# Binder substitutions at a helical edge of a bifunctional DNA primase/polymerase

The binder covered a surface of helices, loops and strands on a bifunctional DNA primase/polymerase from Planctomycetia. There, a tryptophan and several aliphatic side chains lay beside a glutamate-bearing helix. The 77-residue minibinder met this surface mainly with its second and fourth helices.

Target sequence: MSKTSYAAAKQFLKSGISVTAGNGKIPALSPIPYRSRYATDTELRDWFLRNDYTLMLVCGHLSDLTVLDADSVAAETFIAEHAWTSQIAQTPSGGKHYYFRFADVRNHVNVNGIRMDVRSEGGVVVAPPSAGYRWIMKGARGTLLDVLPQPQPVQRYKAPELPDDALIDRTRKYLAKLPPAIAGQGGHRICYRAACVVADRIGHLTIEQMIHVMQEWNSRCEPEWSHKELEHKLNDALRR

Starting binder sequence: GLSSKKDKELMKEFLKTVKENPGAEPMDLLIKTVPIAEKADDTDEFLEEVIQGYKDAGDERMARIFSNVQKSHALTR

A model of the two together, with the target as the first chain:
């Protein structure tokens, strides 16, 4: 009975995915420790051999895991139009869990009035072979596109009243602290974030001036963004 | 054109799957068809043929959807 969950838990840990124990969909103990360390074999035996807890995955940066929980045609259509993953589980309700590489997005989102639960940092999900959960596809986790709502932002940055040269210099210095966009590591989201910083601080300048200011940051990206790609991101940032 | 004899046979399987699922919701179709494309010797080439096929048929929605699959596959590499 729980031997199946114990074996699956060991396989998840071998794959770098952190686990914990649940009573149904509710954590049986605080999941907080397992956001930063893997369970020991003693803990796995206690949860899944001595007890009959459900197998839960701990989403977030340690597991490199974000899960979209979609239980409607509208939510699944939204996913199909904006992202793809080959790692998909069916839930007891008939909905699906779509497994992606970690994305730094808020848990729980509504997108255009479509309810879709996002389980990222701090979230947990019940996983196969827990009762009622089965794999539909066991391929590679995909990467989310920059289409999910961001964490509720603080009020949009208001640039101080300074000469344009000073604003440019401050913006360049801030960009130097931002991570570069690396292909396969959420690059579009990181580029959009950089574009938003520029738009908020020096958006009164021309697009060409904003692109120029982004070039030092861009030189750290792999691959570098083209002029057209930066222009597109800046226009998106200006329109938000 | 697909370069590989294997990929040409997989395309026949792909097209048969599409034909057997008329009116399927996009995600349901993707779940049945993407594994076929993932078996290809050159998945990017395979998906490009699929995308072009939908464009030629005037189905811009499905062409866009398979373009996202192709982008996701490339980013995973």
């Amino acid at each position: 009975m729980s031997k199946t969950s114990y074996a699956a838990a060991k396989q998840f840990l071998k794959s770098g995915i952190s686990v914990t124990a649940g009573n149904g969909k509710i954590p049986a103990l605080s999941p907080i420790p397992y956001r930063s360390r893997y369970a020991t074999d003693t803990e796995l035996r206690d949860w899944f051999l001595r007890n009959d807890y459900t197998l839960m995955l701990v989403c977030g940066h340690l597991s490199d895991l974000t899960v979209l929980d979609a239980d409607s045609v509208a939510a699944e259509t939204f996913i199909a139009e904006h992202a793809w993953t080959s790692q998909i589980a069916q839930t007891p309700s008939g909905g699906k869990h779509y497994y992606f590489r970690f994305a730094d997005v808020r848990n729980h989102v509504n997108v255009n009035g479509i309810r879709m639960d996002v389980r990222s940092e701090g979230g947990v999900v019940v996983a196969p072979p827990s009762a009622g959960y089965r794999w539909i596809m066991k391929g590679a986790r995909g990467t989310l596109l920059d289409v999910l709502p961001q964490p509720q932002p603080v009020q949009r940055y208001k640039a101080p009243e300074l000469p344009d040269d000073a604003l440019i210099d401050r913006t360049r210095k801030y960009l130097a602290k931002l991570p570069p966009a690396i292909a396969g590591q959420g690059g579009h989201r990181i580029c959009y974030r950089a574009a938003c910083v520029v738009a908020d601080r020096i958006g009164h300048l021309t697009i060409e001036q904003m692109i120029h200011v982004m070039q030092e940051w861009n030189s750290r990206c792999e691959p570098e963004w083209s002029h057209k790609e930066l222009e597109h991101k800046l226009n998106d940032a200006l329109r938000r | 054109g697909l370069s590989s004899k294997k990929d040409k046979e997989l395309m026949k399987e792909f097209l048969k799957t599409v034909k057997e699922n008329p009116g399927a919701e996009p995600m349901d179709l993707l779940i049945k068809t993407v594994p076929i494309a993932e078996k290809a010797d050159d998945t990017d080439e395979f998906l490009e043929e699929v995308i072009q096929g939908y464009k030629d048929a005037g189905d811009e929605r499905m062409a866009r959807i398979f373009s996202n699959v192709q982008k996701s596959h490339a980013l995973t590499r």

All structures and binding effects described here came from computation, not measurement. Every mutant was made from the running best, initially the starting binder, and compared with it. Substitutions were always in the binder, and the residues they contacted belonged to the target.

## Methionine 27 to alanine, glutamate 38 to arginine, arginine 64 to isoleucine, serine 72 to alanine

Met27 had packed against target Glu76, Ile79, Ala80, Trp84 and Tyr98. Glu38 had hydrogen-bonded to Ser86 and Ser72 to the Trp84 backbone, while Arg64 grazed Glu81. These substitutions yielded a binder predicted to grip the target far less firmly than the running best. No reliable pose emerged. Losing the methionine's reach and both hydrogen bonds may have contributed.

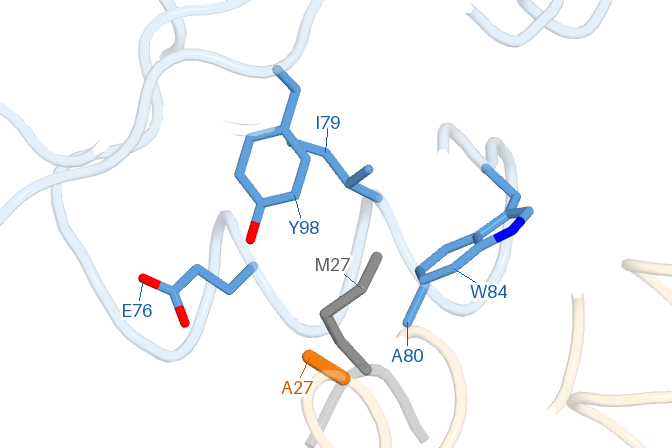
Methionine 27 to alanine beside target Glu76, Ile79, Ala80, Trp84 and Tyr98, with the old side chain gray, the new one orange and target residues blue. The close-ups each come from a single predicted structure, whose polar contacts are dashed; the description keeps to bonds found in a majority of the models.

## Valine 34 to tryptophan, serine 72 to asparagine

Both old residues had rested on target Trp84, with Ser72 also bonding to its backbone. The predicted hold on the target became much tighter, and this mutant became the running best. Trp34 spanned Trp84, Ser86 and Met137, while Asn72 stayed on Trp84 and hydrogen-bonded to the Thr143 backbone. Binder Thr76 gained contact with Ala140, and binder Glu38 lost its bond to Ser86. Broader hydrophobic coverage and the new backbone bond could each have helped.

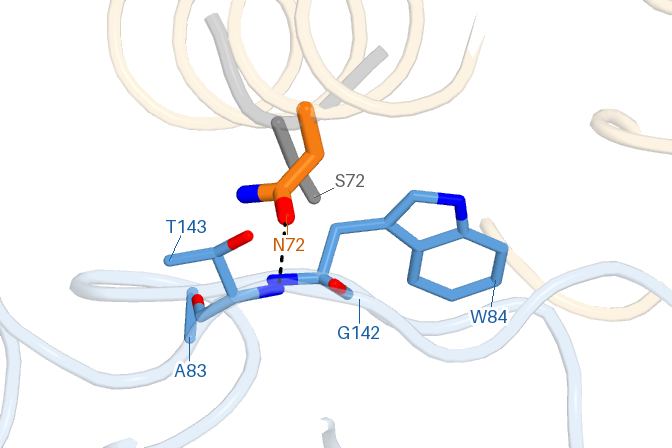
Serine 72 to asparagine beside target Ala83, Trp84, Gly142 and Thr143.

## Tryptophan 34 to valine, isoleucine 65 to leucine, asparagine 68 to arginine, asparagine 72 to alanine

Besides the Trp34 and Asn72 contacts just described, Ile65 had touched target Ala80 and Glu81, and Asn68 had bonded to the Glu81 backbone. The predicted effect of these substitutions was much weaker binding. Val34 and Ala72 touched only Trp84. Leu65 and Arg68 kept the earlier contacts, and Arg68 added packing on Glu81, His82 and Leu145. Neither this nor the restored bond from binder Glu38 to Ser86 appeared to offset the losses at positions 34 and 72.

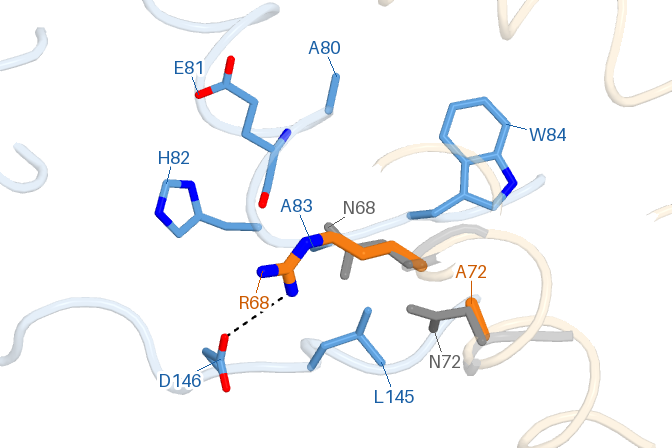
Asparagine 68 to arginine and asparagine 72 to alanine beside target Glu81, His82, Trp84 and Leu145.

## Leucine 15 to lysine, alanine 40 to serine, arginine 61 to tyrosine, threonine 76 to valine

Leu15 and Ala40 had made no lasting target contact. Arg61 had formed a salt bridge with target Glu81, and Thr76 had touched Ala140. Following these substitutions, the target was expected to be bound better, and the mutant became the running best. Tyr61 both hydrogen-bonded to Glu81 and packed against it, perhaps making up for the salt bridge. Val76 lay on Gly142, and binder Leu75 left Thr143. Lys15 and Ser40 stayed outside the interface, and no single substitution could be credited.

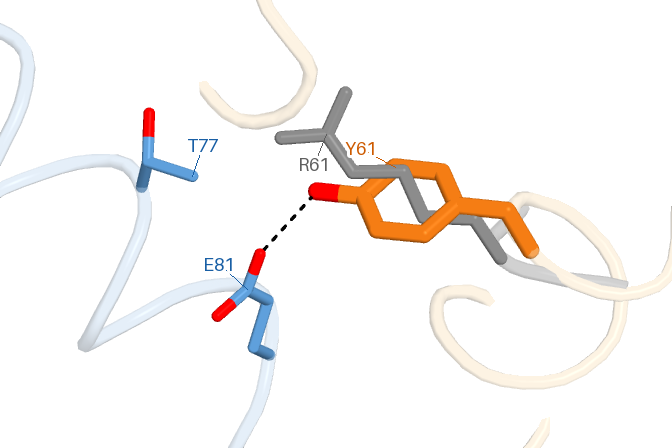
Arginine 61 to tyrosine beside target Thr77 and Glu81.

## Methionine 27 to histidine, valine 69 to alanine

Met27 had occupied the patch around target Ile79 and Tyr98, and Val69 had touched Trp84. This mutant was a far worse predicted binder than the running best. His27 hydrogen-bonded to Glu76 and touched Val73, but gave up Ile79, Ala80, Trp84 and Tyr98. Ala69 still met Trp84, while binder Asn72 lost its Thr143 bond. The polar ring seemed a poor replacement for a flexible nonpolar chain.

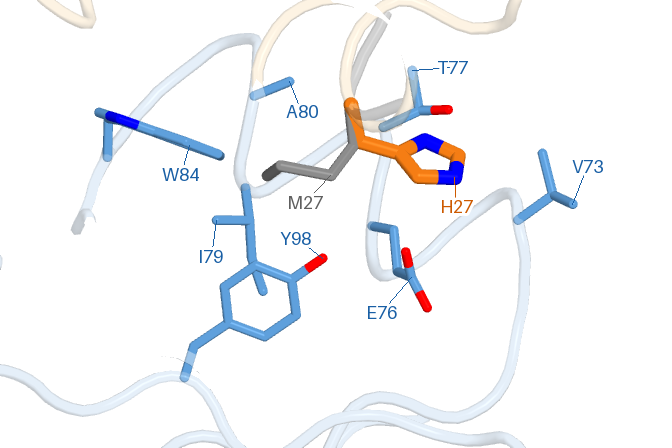
Methionine 27 to histidine beside target Val73, Glu76, Ile79 and Tyr98.

## Methionine 27 to histidine, asparagine 72 to leucine

Met27 had filled the same patch, and Asn72 had bonded to the target Thr143 backbone. The pair yielded a binder computed to grip much less firmly. His27 contacted only Glu76. Leu72 packed against Ala83, Trp84 and Leu145, but its side chain could not hydrogen-bond. Both histidine mutants had lost the nonpolar patch and the Thr143 bond, so either loss could have been responsible.

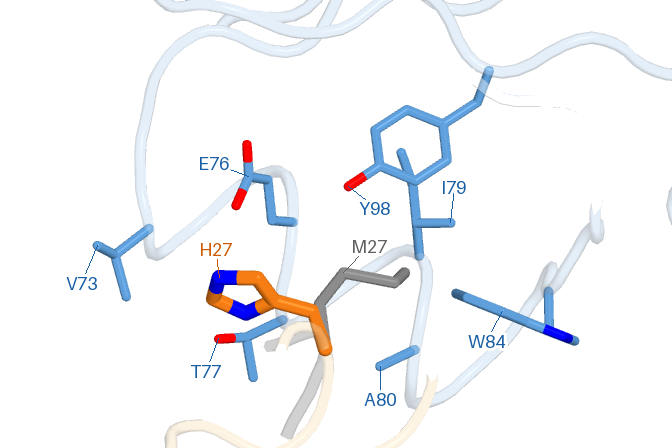
Methionine 27 to histidine beside target Glu76, Ala80, Trp84 and Tyr98.

## Leucine 30 to methionine, isoleucine 31 to valine, asparagine 68 to alanine

Leu30 had packed against target Ala80 and Trp84, and Ile31 against Ile88, Lys96 and Met137. Asn68 had bonded to the backbone of Ala80 and Glu81. The modelled hold became much looser. Met30 kept the leucine's contacts, but Val31 and Ala68 only brushed the target. Shortening these two side chains probably loosened the packing, besides removing the backbone bonds.

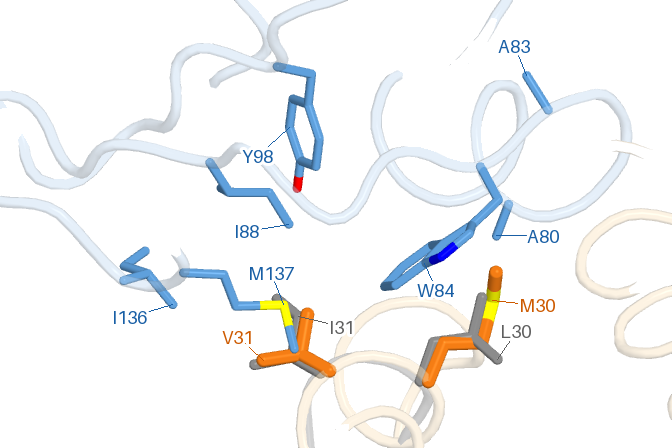
Isoleucine 31 to valine and leucine 30 to methionine beside target Ala80, Trp84, Ile88 and Met137.

## Aspartate 28 to glutamate, leucine 30 to glutamate, asparagine 68 to tyrosine

Asp28 had sat near the like charge of target Glu76, Leu30 on Ala80 and Trp84, and Asn68 against the helix backbone. The computed effect was far weaker binding, and the mutant could not be placed with confidence. Glu30 would have brought charge onto a nonpolar patch near target glutamates, and Tyr68 may have been too bulky.

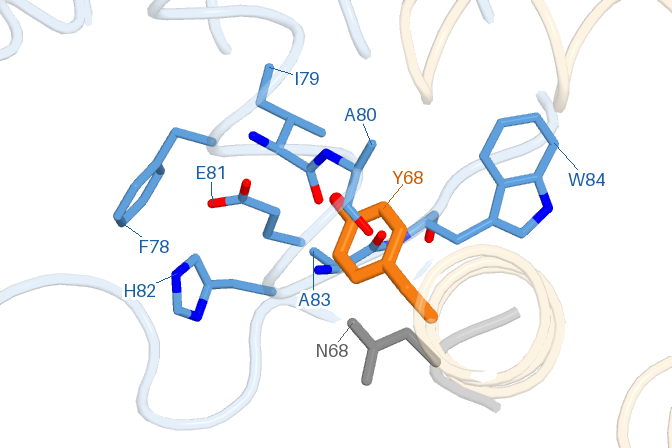
Asparagine 68 to tyrosine, overlaid on the earlier design's pose, beside target Ala80, Glu81, His82 and Ala83.

## Glutamate 49 to tyrosine, aspartate 59 to asparagine, histidine 73 to leucine

None of the old residues had touched the target consistently. Following these substitutions, the target was predicted to be bound better, making this mutant the running best. Only Leu73 reached the target, grazing Trp84. Binder Leu75 and Val76 gained contact with Thr143, while binder Met27 lost Trp84. These shifts did not clearly explain the gain, although removing two negative charges might have suited the acidic target helix.

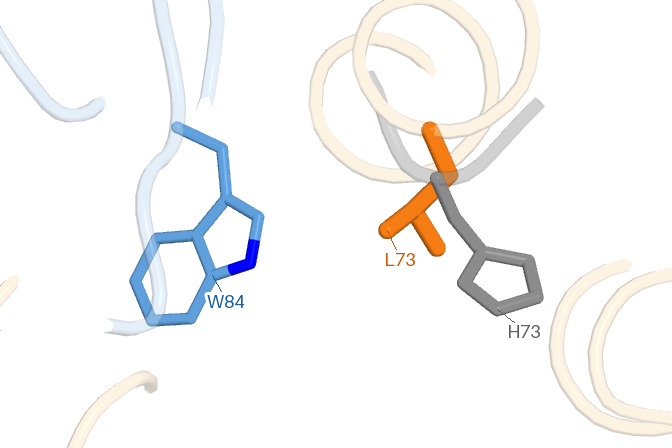
Histidine 73 to leucine beside target Trp84.

## Methionine 27 to phenylalanine, asparagine 68 to tryptophan, asparagine 72 to glutamate, valine 76 to glutamine

Met27 had lain against target Ile79 and Tyr98, and the asparagines had bonded to the backbone at Ala83 and Thr143. Val76 had touched Gly142 and Thr143, with its backbone bonded to Arg101. This mutant was a much worse predicted binder and had no dependable pose. The aromatic rings may have crowded the interface, and glutamate lacked asparagine's hydrogen-bond donor.

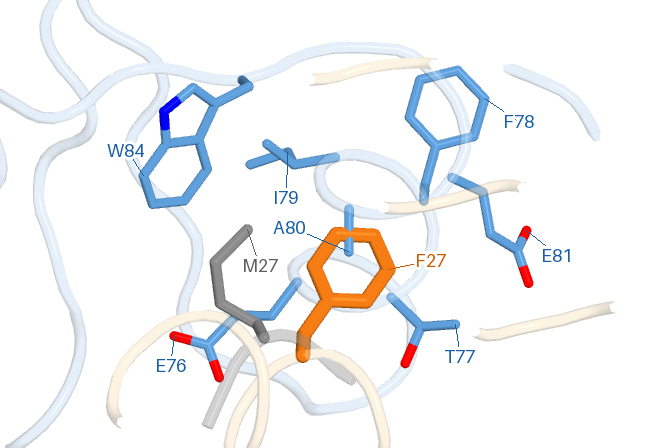
Methionine 27 to phenylalanine, overlaid on the earlier design's pose, beside target Glu76, Ile79, Ala80 and Trp84.

## Isoleucine 31 to aspartate, isoleucine 65 to tyrosine

Ile31 had packed against target Ile88, Lys96 and Met137, and Ile65 against Ala80 and Glu81. The substitutions yielded a binder expected to grip far less firmly, with no clear placement. Burying aspartate was probably costly despite the nearby lysine, and tyrosine may have fitted poorly against the helix.

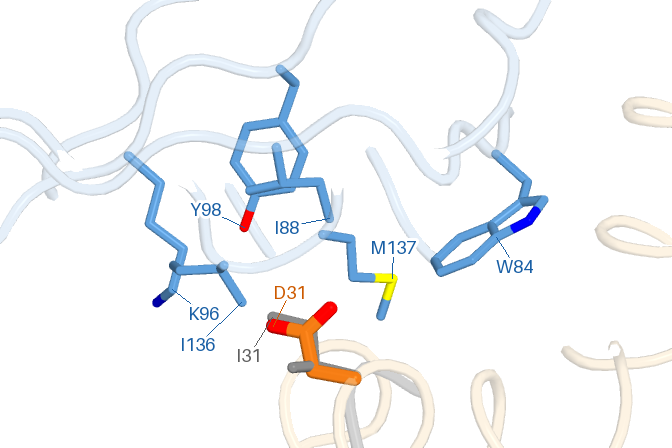
Isoleucine 31 to aspartate, overlaid on the earlier design's pose, beside target Ile88, Lys96 and Met137.

## Glutamate 38 to serine, asparagine 72 to threonine

Glu38 had no lasting target contact, whereas Asn72 had touched target Trp84 and bonded to Thr143. The predicted hold became looser. Ser38 remained out of contact, and Thr72 kept Trp84 but lost the bond. Threonine was probably too short to reach that backbone, and renewed packing of binder Met27 on Trp84 did not compensate.

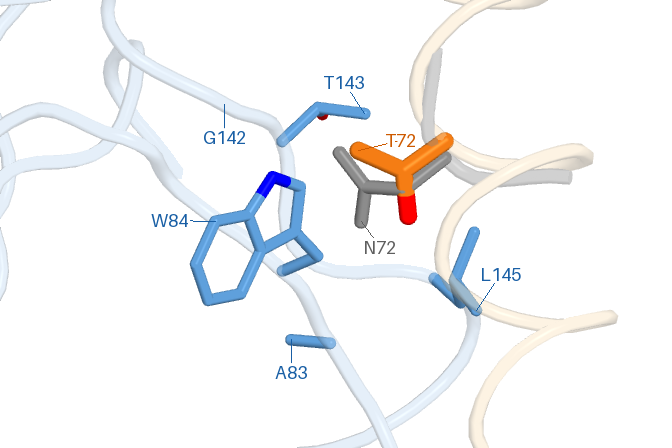
Asparagine 72 to threonine beside target Trp84, Gly142 and Thr143.

## Isoleucine 31 to serine, glutamate 38 to tryptophan, isoleucine 65 to alanine

The isoleucines had covered the patches at target Ile88 and Ala80, while Glu38 had stayed clear. The expected effect was much weaker binding, and the pose was uncertain. Two smaller side chains would have removed nonpolar packing that Trp38 apparently could not replace.

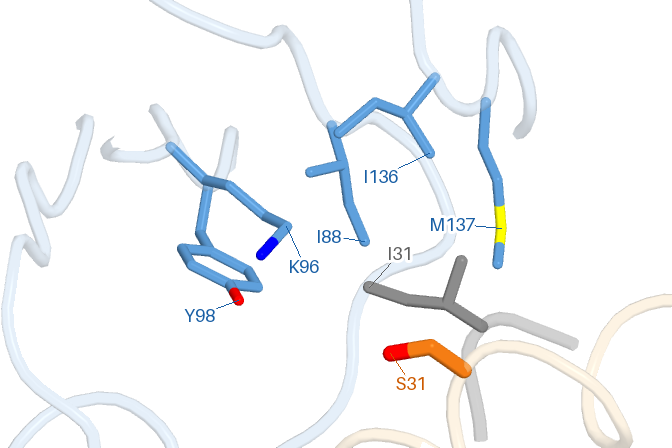
Isoleucine 31 to serine, overlaid on the earlier design's pose, beside target Ile88, Lys96 and Met137.

## Methionine 27 to glutamine, isoleucine 31 to alanine, leucine 73 to valine

Met27 and Ile31 had covered adjoining patches at target Tyr98 and Ile88, and Leu73 had grazed Trp84. Following these substitutions, the target was predicted to be bound far worse. Gln27 touched Glu76 and hydrogen-bonded to Thr77, Ala31 only skimmed Met137, and Val73 lost contact. Again, a new polar bond did not appear to repay lost hydrophobic packing.

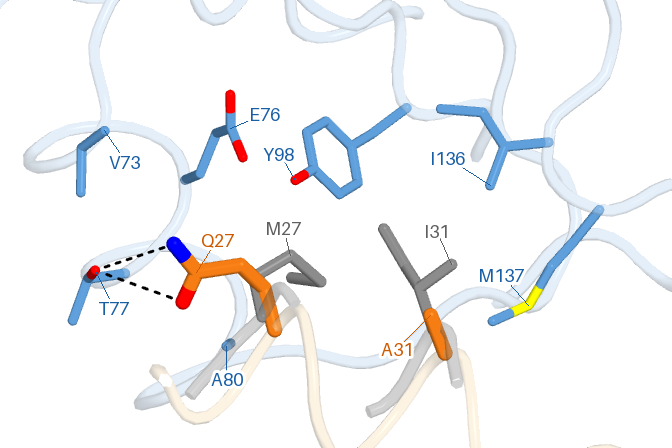
Methionine 27 to glutamine and isoleucine 31 to alanine beside target Glu76, Thr77, Tyr98 and Met137.

## Leucine 30 to threonine, isoleucine 31 to tyrosine

Leu30 had rested on target Ala80 and Trp84, and Ile31 on Ile88, Lys96 and Met137. This mutant was a far worse binder in the prediction and found no convincing pose. Threonine may have underfilled one site while tyrosine overfilled the other.

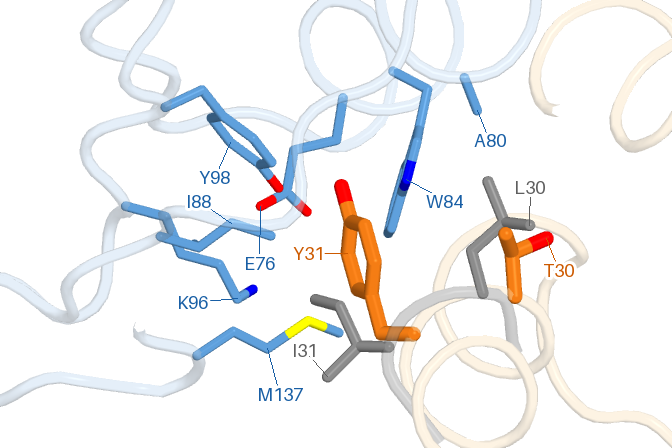
Isoleucine 31 to tyrosine and leucine 30 to threonine, overlaid on the earlier design's pose, beside target Ala80, Trp84, Ile88 and Met137.

## Isoleucine 31 to glutamate, asparagine 72 to glutamine

Ile31 had packed beside target Ile88, and Asn72 had bonded to the Thr143 backbone. The pair yielded a binder predicted to grip much less firmly, without a trustworthy pose. Charge at a largely nonpolar site was a plausible cause, and the longer glutamine may have misplaced its amide.

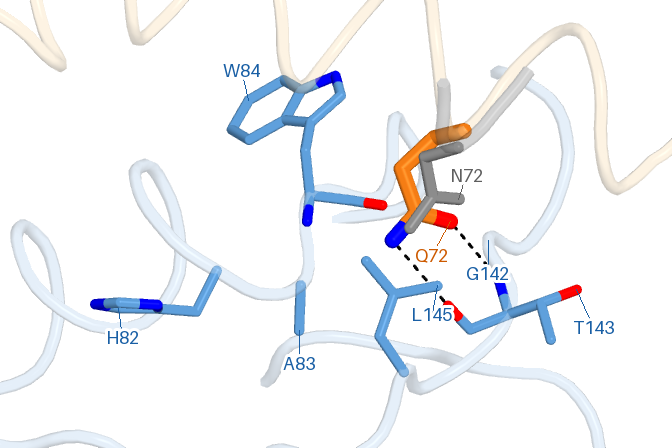
Asparagine 72 to glutamine beside target Trp84, Gly142 and Thr143.

## The final design and what the predictions favored

The best design overall was the mutant that introduced Tyr49, Asn59 and Leu73. It also carried Trp34, Asn72, Lys15, Ser40, Tyr61 and Val76 from earlier mutants. Its interface was modelled with confidence, and its predicted binding was far better than that of the starting binder.

Final binder sequence: GLSSKKDKELMKEFKKTVKENPGAEPMDLLIKTWPIAEKSDDTDEFLEYVIQGYKDAGNEYMARIFSNVQKNLALVR

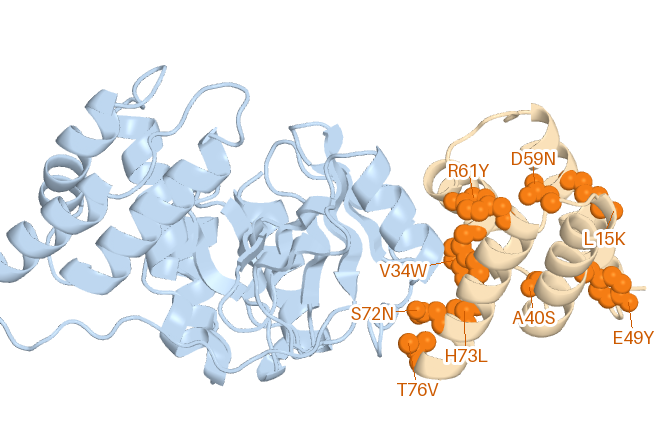
The whole final complex, with the target pale blue, the binder pale orange and side chains differing from the start as orange spheres.

Because substitutions came in groups, preferences at single positions remained inferences. On the binder's second helix, the predictions favored a hydrophobic face: flexible Met27 against target Ile79 and Tyr98, Leu30 against Ala80 and Trp84, Ile31 against Ile88 and Met137, and large Trp34 spanning Trp84 to Met137.

On the fourth helix, they favored aliphatic Ile65 and Val69 on target Ala80 and Trp84, with Asn68 and Asn72 presenting short amides to the target backbone. Binder Tyr61 against Glu81 and Val76 against the Gly142 loop accompanied a further predicted gain.

The predictions argued against smaller, polar or charged residues at binder positions 27, 30 and 31, against aromatic rings at 27, 31, 65 and 68, and against giving up the backbone hydrogen bond from position 72.